User: How can a small protein pair with an exposed strand while also covering greasy side chains flanked by arginines? My target is the energy transducer TonB from Niabella.

Target: MSKKTPLCTSIFLLMSLLYYTNLTAQVSKADTTIFKADSTIYEKVDQKAAYRGSWLNHVQRNLNMRIPVNNGAPYGRYTVVIGFVINTDGSLTDFSKLTDMGYGMEEETIRVIKKSGRWIPALLNEKAVRSYRKQSLTFLINRM

Starting 64-residue minibinder: MEDLEKFFEEFLERLEKGEYKYVFGNPKYNIAVFTPSDDPEEREEAIRAFREFIRAVRERREEE

Computed backbone of the complex, before any changes:
Amino acid sequence: MSKKTPLCTSIFLLMSLLYYTNLTAQVSKADTTIFKADSTIYEKVDQKAAYRGSWLNHVQRNLNMRIPVNNGAPYGRYTVVIGFVINTDGSLTDFSKLTDMGYGMEEETIRVIKKSGRWIPALLNEKAVRSYRKQSLTFLINRM
Amino acid sequence: MEDLEKFFEEFLERLEKGEYKYVFGNPKYNIAVFTPSDDPEEREEAIRAFREFIRAVRERREEE
């Protein structure tokens, strides 16, 4: 009598569910850990975080300036400000829109910052620390 | 006086002070992009590029 086949199937499904729930809990725990690590973000540092190359050139190569025009932005001056964190490994996280100019400008600016890759982290007492950074772009759209 | 000319004068002054860098622009769509700067290197090149953009915009307006 082979009752083991149905029981083995049920155990496999339960173990798969337990694995999935453990993976989900691990991801959730990692998110909590990242949130707790935000308490160590420094604003005063000895050396500011820096992009590894020319920031100007990076924006020139990657920014699609047509986005606000294609989205119907009227004539005006738009200053977009994005906040984010540079981690000790140079990765970028915790992006926030500090402005709401709209017309896709904040989203495009975030995309461009994310495309910049790893930065040189801030230094405090010769140690890499997490630091907060703001980047802004001013779009001047003129009528002819 | 035009708001556009006031913008040109304002941004030229800020570029000369090193407060902003001109990133790029497209006169056809009348759009220019700037970013704050605290590094005076390449200031002269950024000012030259923005003056070129201003000149192109003015030429299109004068042809009207």

Reply: The binder's second strand hydrogen-bonds to the backbone of target Thr138, Leu140 and Asn142, while its first strand lies against a helix. All structures and binding outcomes here are computed, not measured. Each trial changes the parent, the best binder so far.

User: Binder Glu10, in the first helix, forms a salt bridge with target Arg77. Is aspartate in its place predicted to bind better?

Reply: No, predicted comparable, so the parent stays. The shorter side chain only grazes Arg77, suggesting the bridge contributes little.

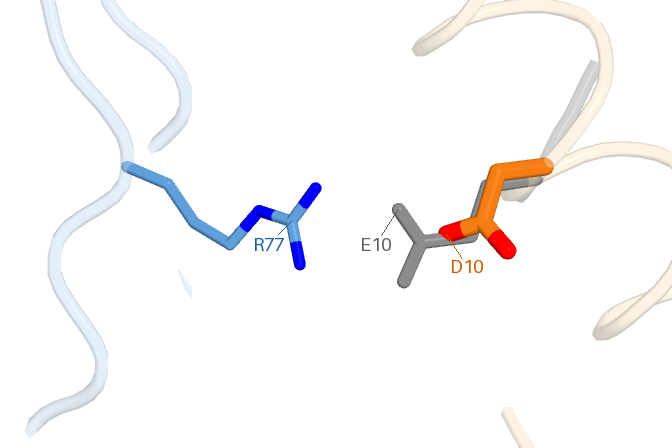
Aspartate in place of Glu10 near target Arg77, with the old side chain gray, the new orange and target residues blue. These views use one predicted model apiece and draw its polar contacts as dashes; the text follows the consensus of the predictions, so the two can differ.

User: Second-strand Thr35 hydrogen-bonds to the backbone of target Ser136. Should I expect isoleucine in its place to change binding?

Reply: Yes, for the better in the prediction, and it carries forward. Ile35 meets target Leu56, while binder Val33 leaves target Leu137. The hydrophobic contact probably outweighs the lost hydrogen bond.

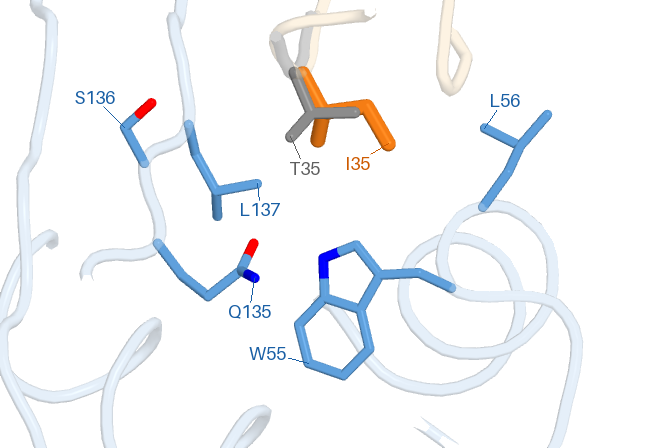
Isoleucine in place of Thr35, with target Leu56 and Ser136.

User: Glu10 pairs with target Arg77, and second-strand Ile31 touches target Met65, Val69 and Ile141. With tyrosine in place of Glu10 and methionine in place of Ile31, does the binder hold differently?

Reply: Yes, it is predicted to lose hold, so both are dropped. Tyr10 rests against Arg77 and Met31 keeps the same partners, but binder Phe34 leaves target Leu140. Neither change can be blamed alone.

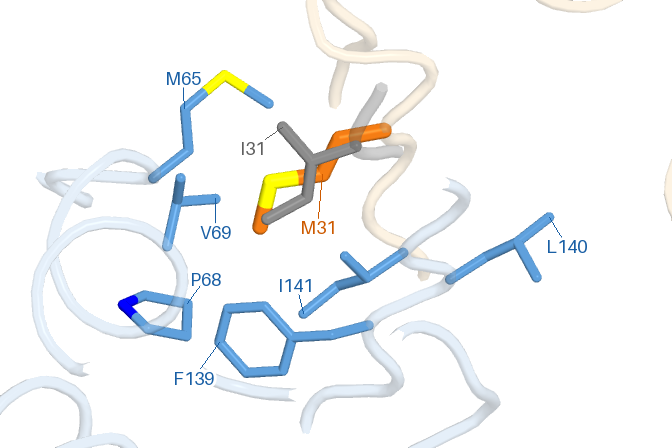
Methionine in place of Ile31, with target Met65, Val69 and Ile141.

User: First-helix Phe11 touches target Arg77, Thr138 and Leu140, and first-strand Tyr20 grazes Thr138. Do methionine in place of Phe11 and tryptophan in place of Tyr20 leave binding intact?

Reply: No, they impair predicted binding, and the parent stays. Trp20 reaches Thr138, but Met11 only brushes Arg77, and binder Val23 loses its hydrogen bond to target Gln60. Those losses may outweigh the gains.

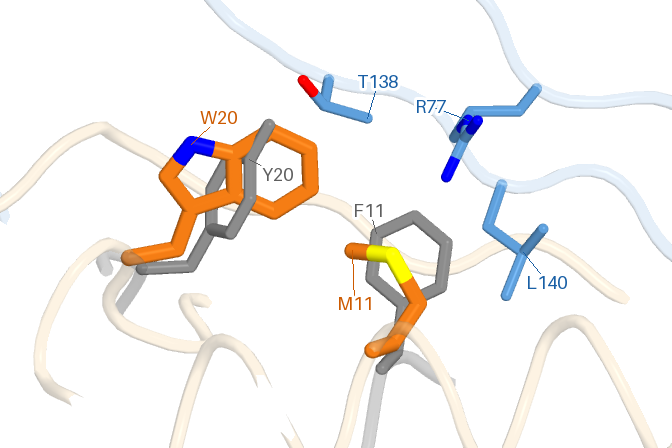
Methionine in place of Phe11 and tryptophan in place of Tyr20, with target Arg77, Thr138 and Leu140.

User: Glu45, in the binder's second helix, has no lasting target contact. Does arginine in its place hold more tightly?

Reply: Seemingly not; the modelled grip loosens, so it is set aside. Arg45 finds no steady partner either, leaving the result unexplained.

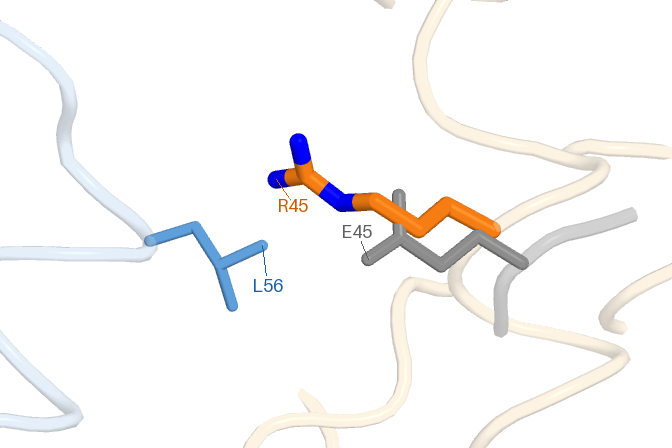
Arginine in place of Glu45, with target Leu56.

User: First-strand Val23 nestles against target Leu56, Val59 and Gln60. Is tryptophan in its place an improvement or a regression?

Reply: A large predicted regression, so valine stays. No reliable bound arrangement emerges, perhaps because the bulky ring cannot fit against the target helix.

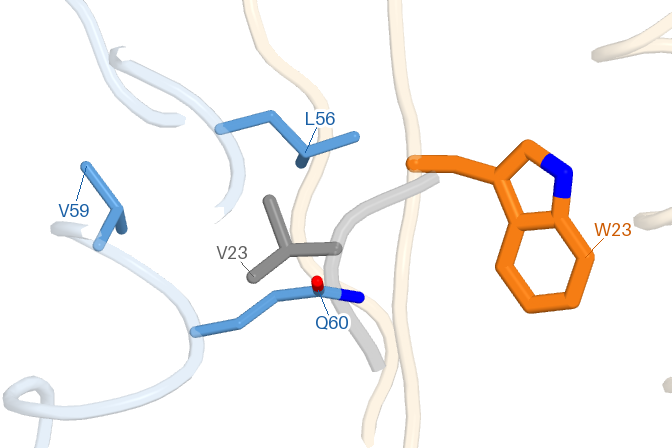
Tryptophan in place of Val23, with target Leu56, Val59 and Gln60.

User: Second-strand Asn30 pairs backbones with target Asn142 and leans on it and Met144. Is glycine in place of Asn30 predicted to bind better?

Reply: Yes, predicted better, and it joins the parent. Gly30 keeps only the backbone bond, and binder Phe34 leaves target Leu140. Removing the side chain may ease crowding near the target's tail.

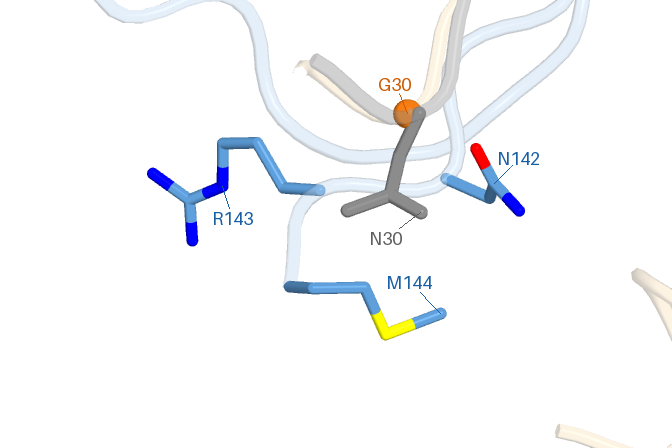
Glycine in place of Asn30, with target Asn142, Arg143 and Met144.

User: On this parent, should I expect arginine in place of Glu45, which still lacks a target partner, to change binding?

Reply: Yes, for the better as computed, and it is kept. Arg45 makes no steady contact, but binder Leu4, Phe53 and Val57 gather around target Met144, while binder Phe8 and Phe11 leave target Leu140. The link is unclear, though evidently a change's effect can depend on its parent.

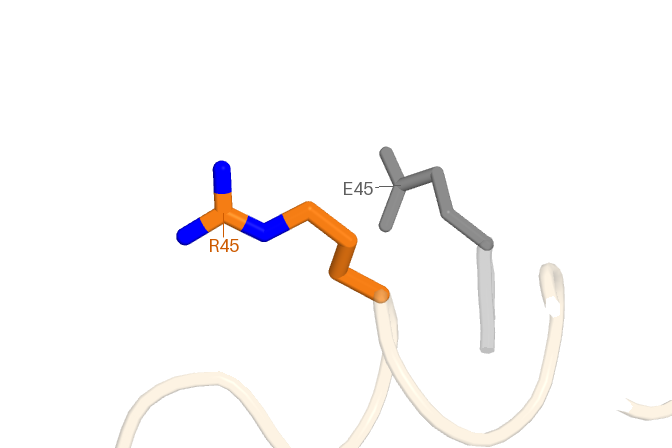
Arginine in place of Glu45, with no target residue close enough to draw.

User: First-strand Phe24 covers target Gln60, Leu63 and Met65, and binder loop residue Pro27 skims target Met144. With isoleucine in place of Phe24 and asparagine in place of Pro27, does the hold differ?

Reply: Yes, the predicted hold is far weaker, and neither is kept. The binder has no dependable placement. Losing either the ring or the proline's stiffness could be responsible.

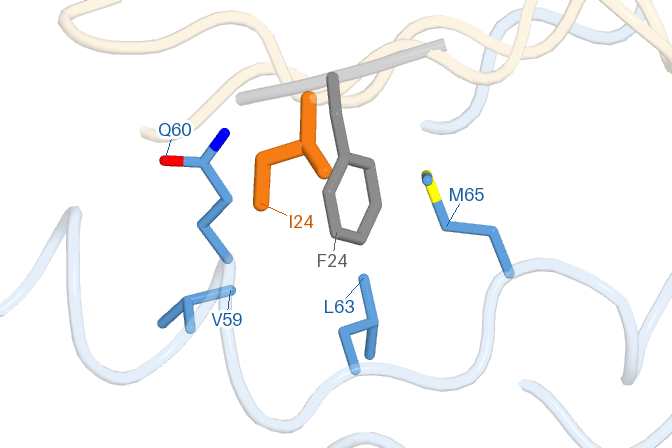
Isoleucine in place of Phe24, with target Gln60, Leu63 and Met65.

User: Binder Gly30 and Phe34 pair backbones with target Asn142 and Thr138. Do arginine in place of Gly30 and leucine in place of Phe34 leave binding intact?

Reply: No, they severely impair predicted binding and are discarded. Both backbone bonds survive, and Leu34 touches target Leu140. Arg30 lies against target Asn142 and Met144, while binder Leu4 loses Met144. Crowding is plausible, but this trial cannot separate the changes.

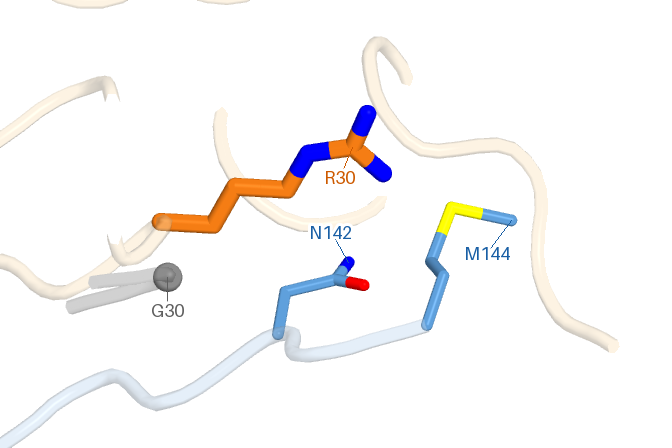
Arginine in place of Gly30, with target Asn142 and Met144.

User: Binder loop residue Tyr29 rests on target Arg66, beside Gly30's backbone bond. Do arginine in place of Tyr29 and asparagine in place of Gly30 tighten the grip?

Reply: Seemingly not; the modelled grip loosens greatly, so the parent stays. Asn30 adds a hydrogen bond to the backbone of target Arg143, but Arg29 puts positive charge beside Arg66. Repulsion and the restored side chain at position 30 may both hurt.

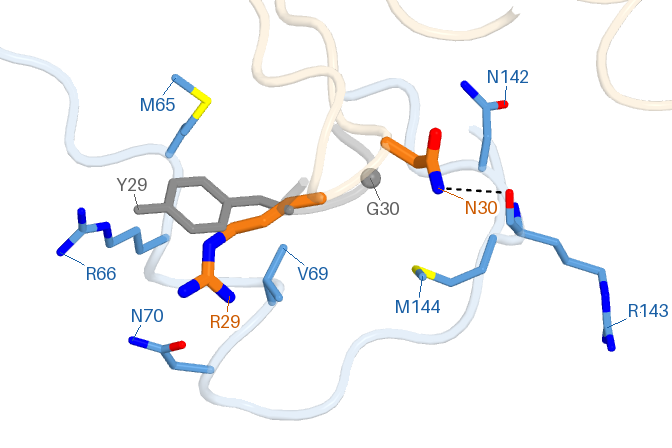
Arginine in place of Tyr29 and asparagine in place of Gly30, with target Arg66, Asn142 and Arg143.

User: Binder loop residue Glu42 touches target Leu56, while the binder's terminal Glu64 has no steady partner. Is aspartate in place of each an improvement or a regression?

Reply: A large predicted regression, and the pair is dropped. Neither aspartate holds a target contact, and binder Leu4, Phe53 and Val57 all leave target Met144. That loss may matter, though its cause is unclear.

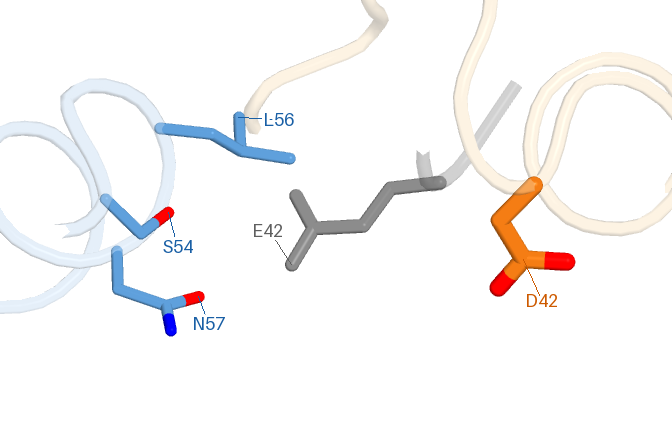
Aspartate in place of Glu42, with target Ser54, Leu56 and Asn57.

User: Second-strand Ala32 pairs backbones with target Leu140. Is methionine in its place predicted to bind better?

Reply: No, predicted far worse, so alanine stays. No convincing complex forms, suggesting that a long side chain obstructs the strand pairing.

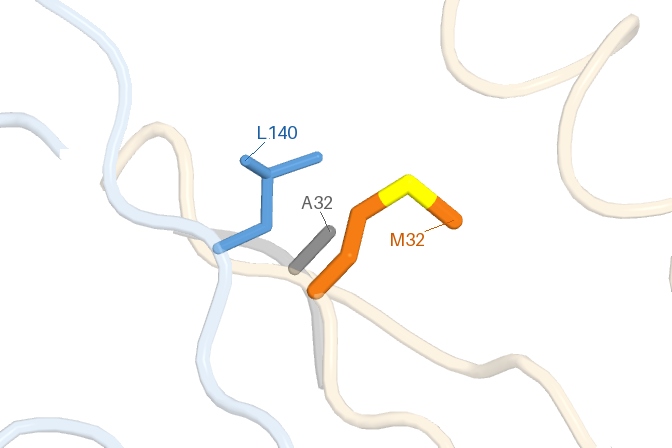
Methionine in place of Ala32, with target Leu140.

User: Should I expect glycine in place of Phe24, the ring over target Gln60, Leu63 and Met65, to change binding?

Reply: Yes, much for the worse in the prediction, so phenylalanine stays. Gly24 scarcely reaches Met65, and the cluster around target Met144 disperses. This single change supports the ring's role as a hydrophobic anchor, though glycine may also destabilize the strand.

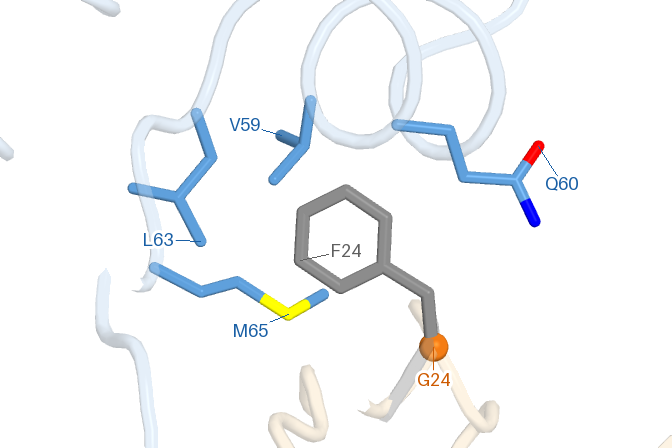
Glycine in place of Phe24, with target Gln60, Leu63 and Met65.

User: First-helix Phe7 lies against target Arg77 and Leu140. With tyrosine in its place, does the binder hold differently?

Reply: Yes, it is predicted to lose hold, and the parent stays. Tyr7 keeps both partners and adds target Gly76, but binder Leu4, Phe53 and Val57 release target Met144. Accommodating the hydroxyl may shift the helices.

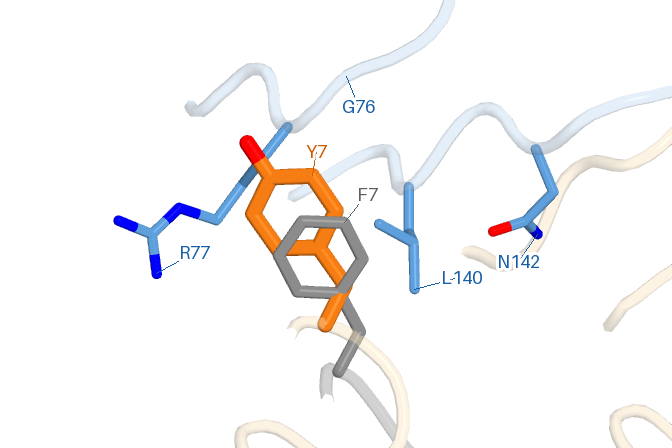
Tyrosine in place of Phe7, with target Gly76, Arg77 and Leu140.

User: Gly30 offers just its backbone bond to target Asn142. Does arginine in its place, alone, leave binding intact?

Reply: No, it badly impairs predicted binding, so glycine stays. Arg30 keeps the bond and touches target Asn142 and Met144, while binder Phe53 and Val57 lose Met144. Arginine thus hurts even without Leu34, probably by coming between that methionine and the second helix.

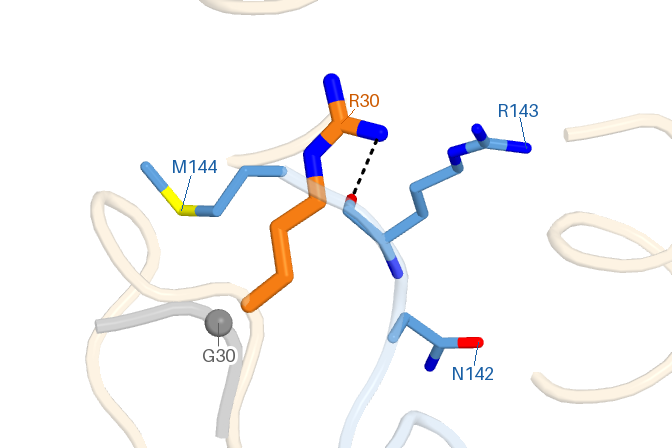
Arginine in place of Gly30, with target Asn142, Arg143 and Met144.

User: In the binder's loop, Ser37 has no steady partner and Glu42 touches target Leu56. Does aspartate in place of each tighten the grip?

Reply: Seemingly yes, by prediction, and both are kept. Asp42 retains Leu56 and hydrogen-bonds to target Ser54, while Asp37 stays unengaged. The new bond may help, but Asp42 also belongs to the far worse pair with Asp64, so neither change earns sole credit.

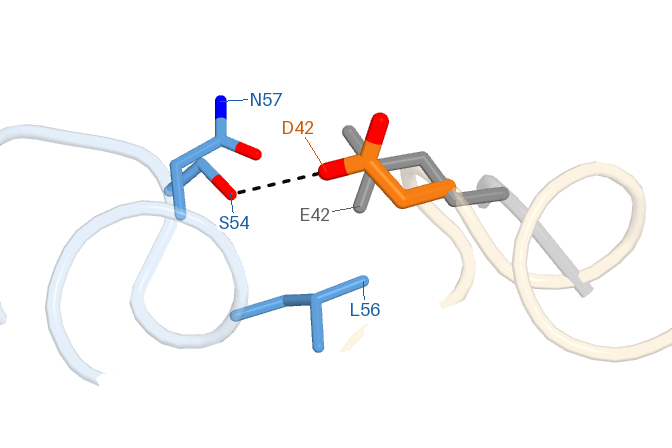
Aspartate in place of Glu42, with target Ser54, Leu56 and Asn57.

User: Which design comes out best?

Reply: This one: MEDLEKFFEEFLERLEKGEYKYVFGNPKYGIAVFIPDDDPEDRERAIRAFREFIRAVRERREEE

It carries Gly30, Ile35, Asp37, Asp42 and Arg45, and is predicted to bind far better than the start. Its interface is confidently modelled, with Arg45 now hydrogen-bonding to target Asn57.

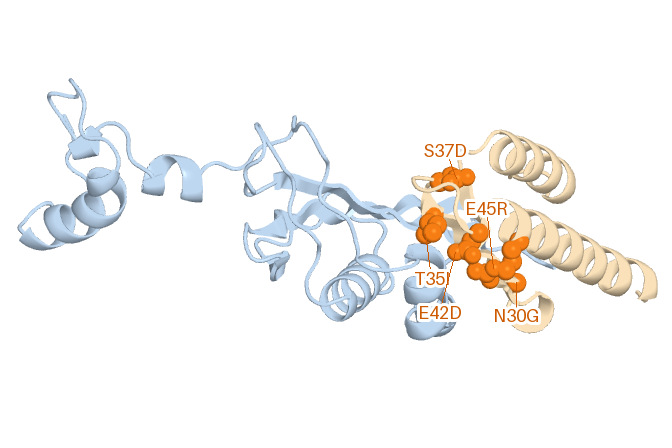
The final complex, with the target pale blue, the binder pale orange and changed side chains as orange spheres.

User: What does this target want from a binder?

Reply: The predictions favor backbone pairing through binder positions 30, 32 and 34, with glycine at 30 and a small alanine at 32. They favor compact hydrophobic Val23 and Ile35 against target Leu56, aromatic Phe24 over target Leu63 and Met65, and phenylalanine over tyrosine at 7. The best design also keeps Ile31 on target Ile141, Tyr29 on target Arg66, and Leu4, Phe53 and Val57 around target Met144. The salt bridge from Glu10 appears dispensable.

The predictions disfavor bulk at binder positions 23, 30 and 32, removing the ring at 24 and, less certainly, positive charge beside target Arg66.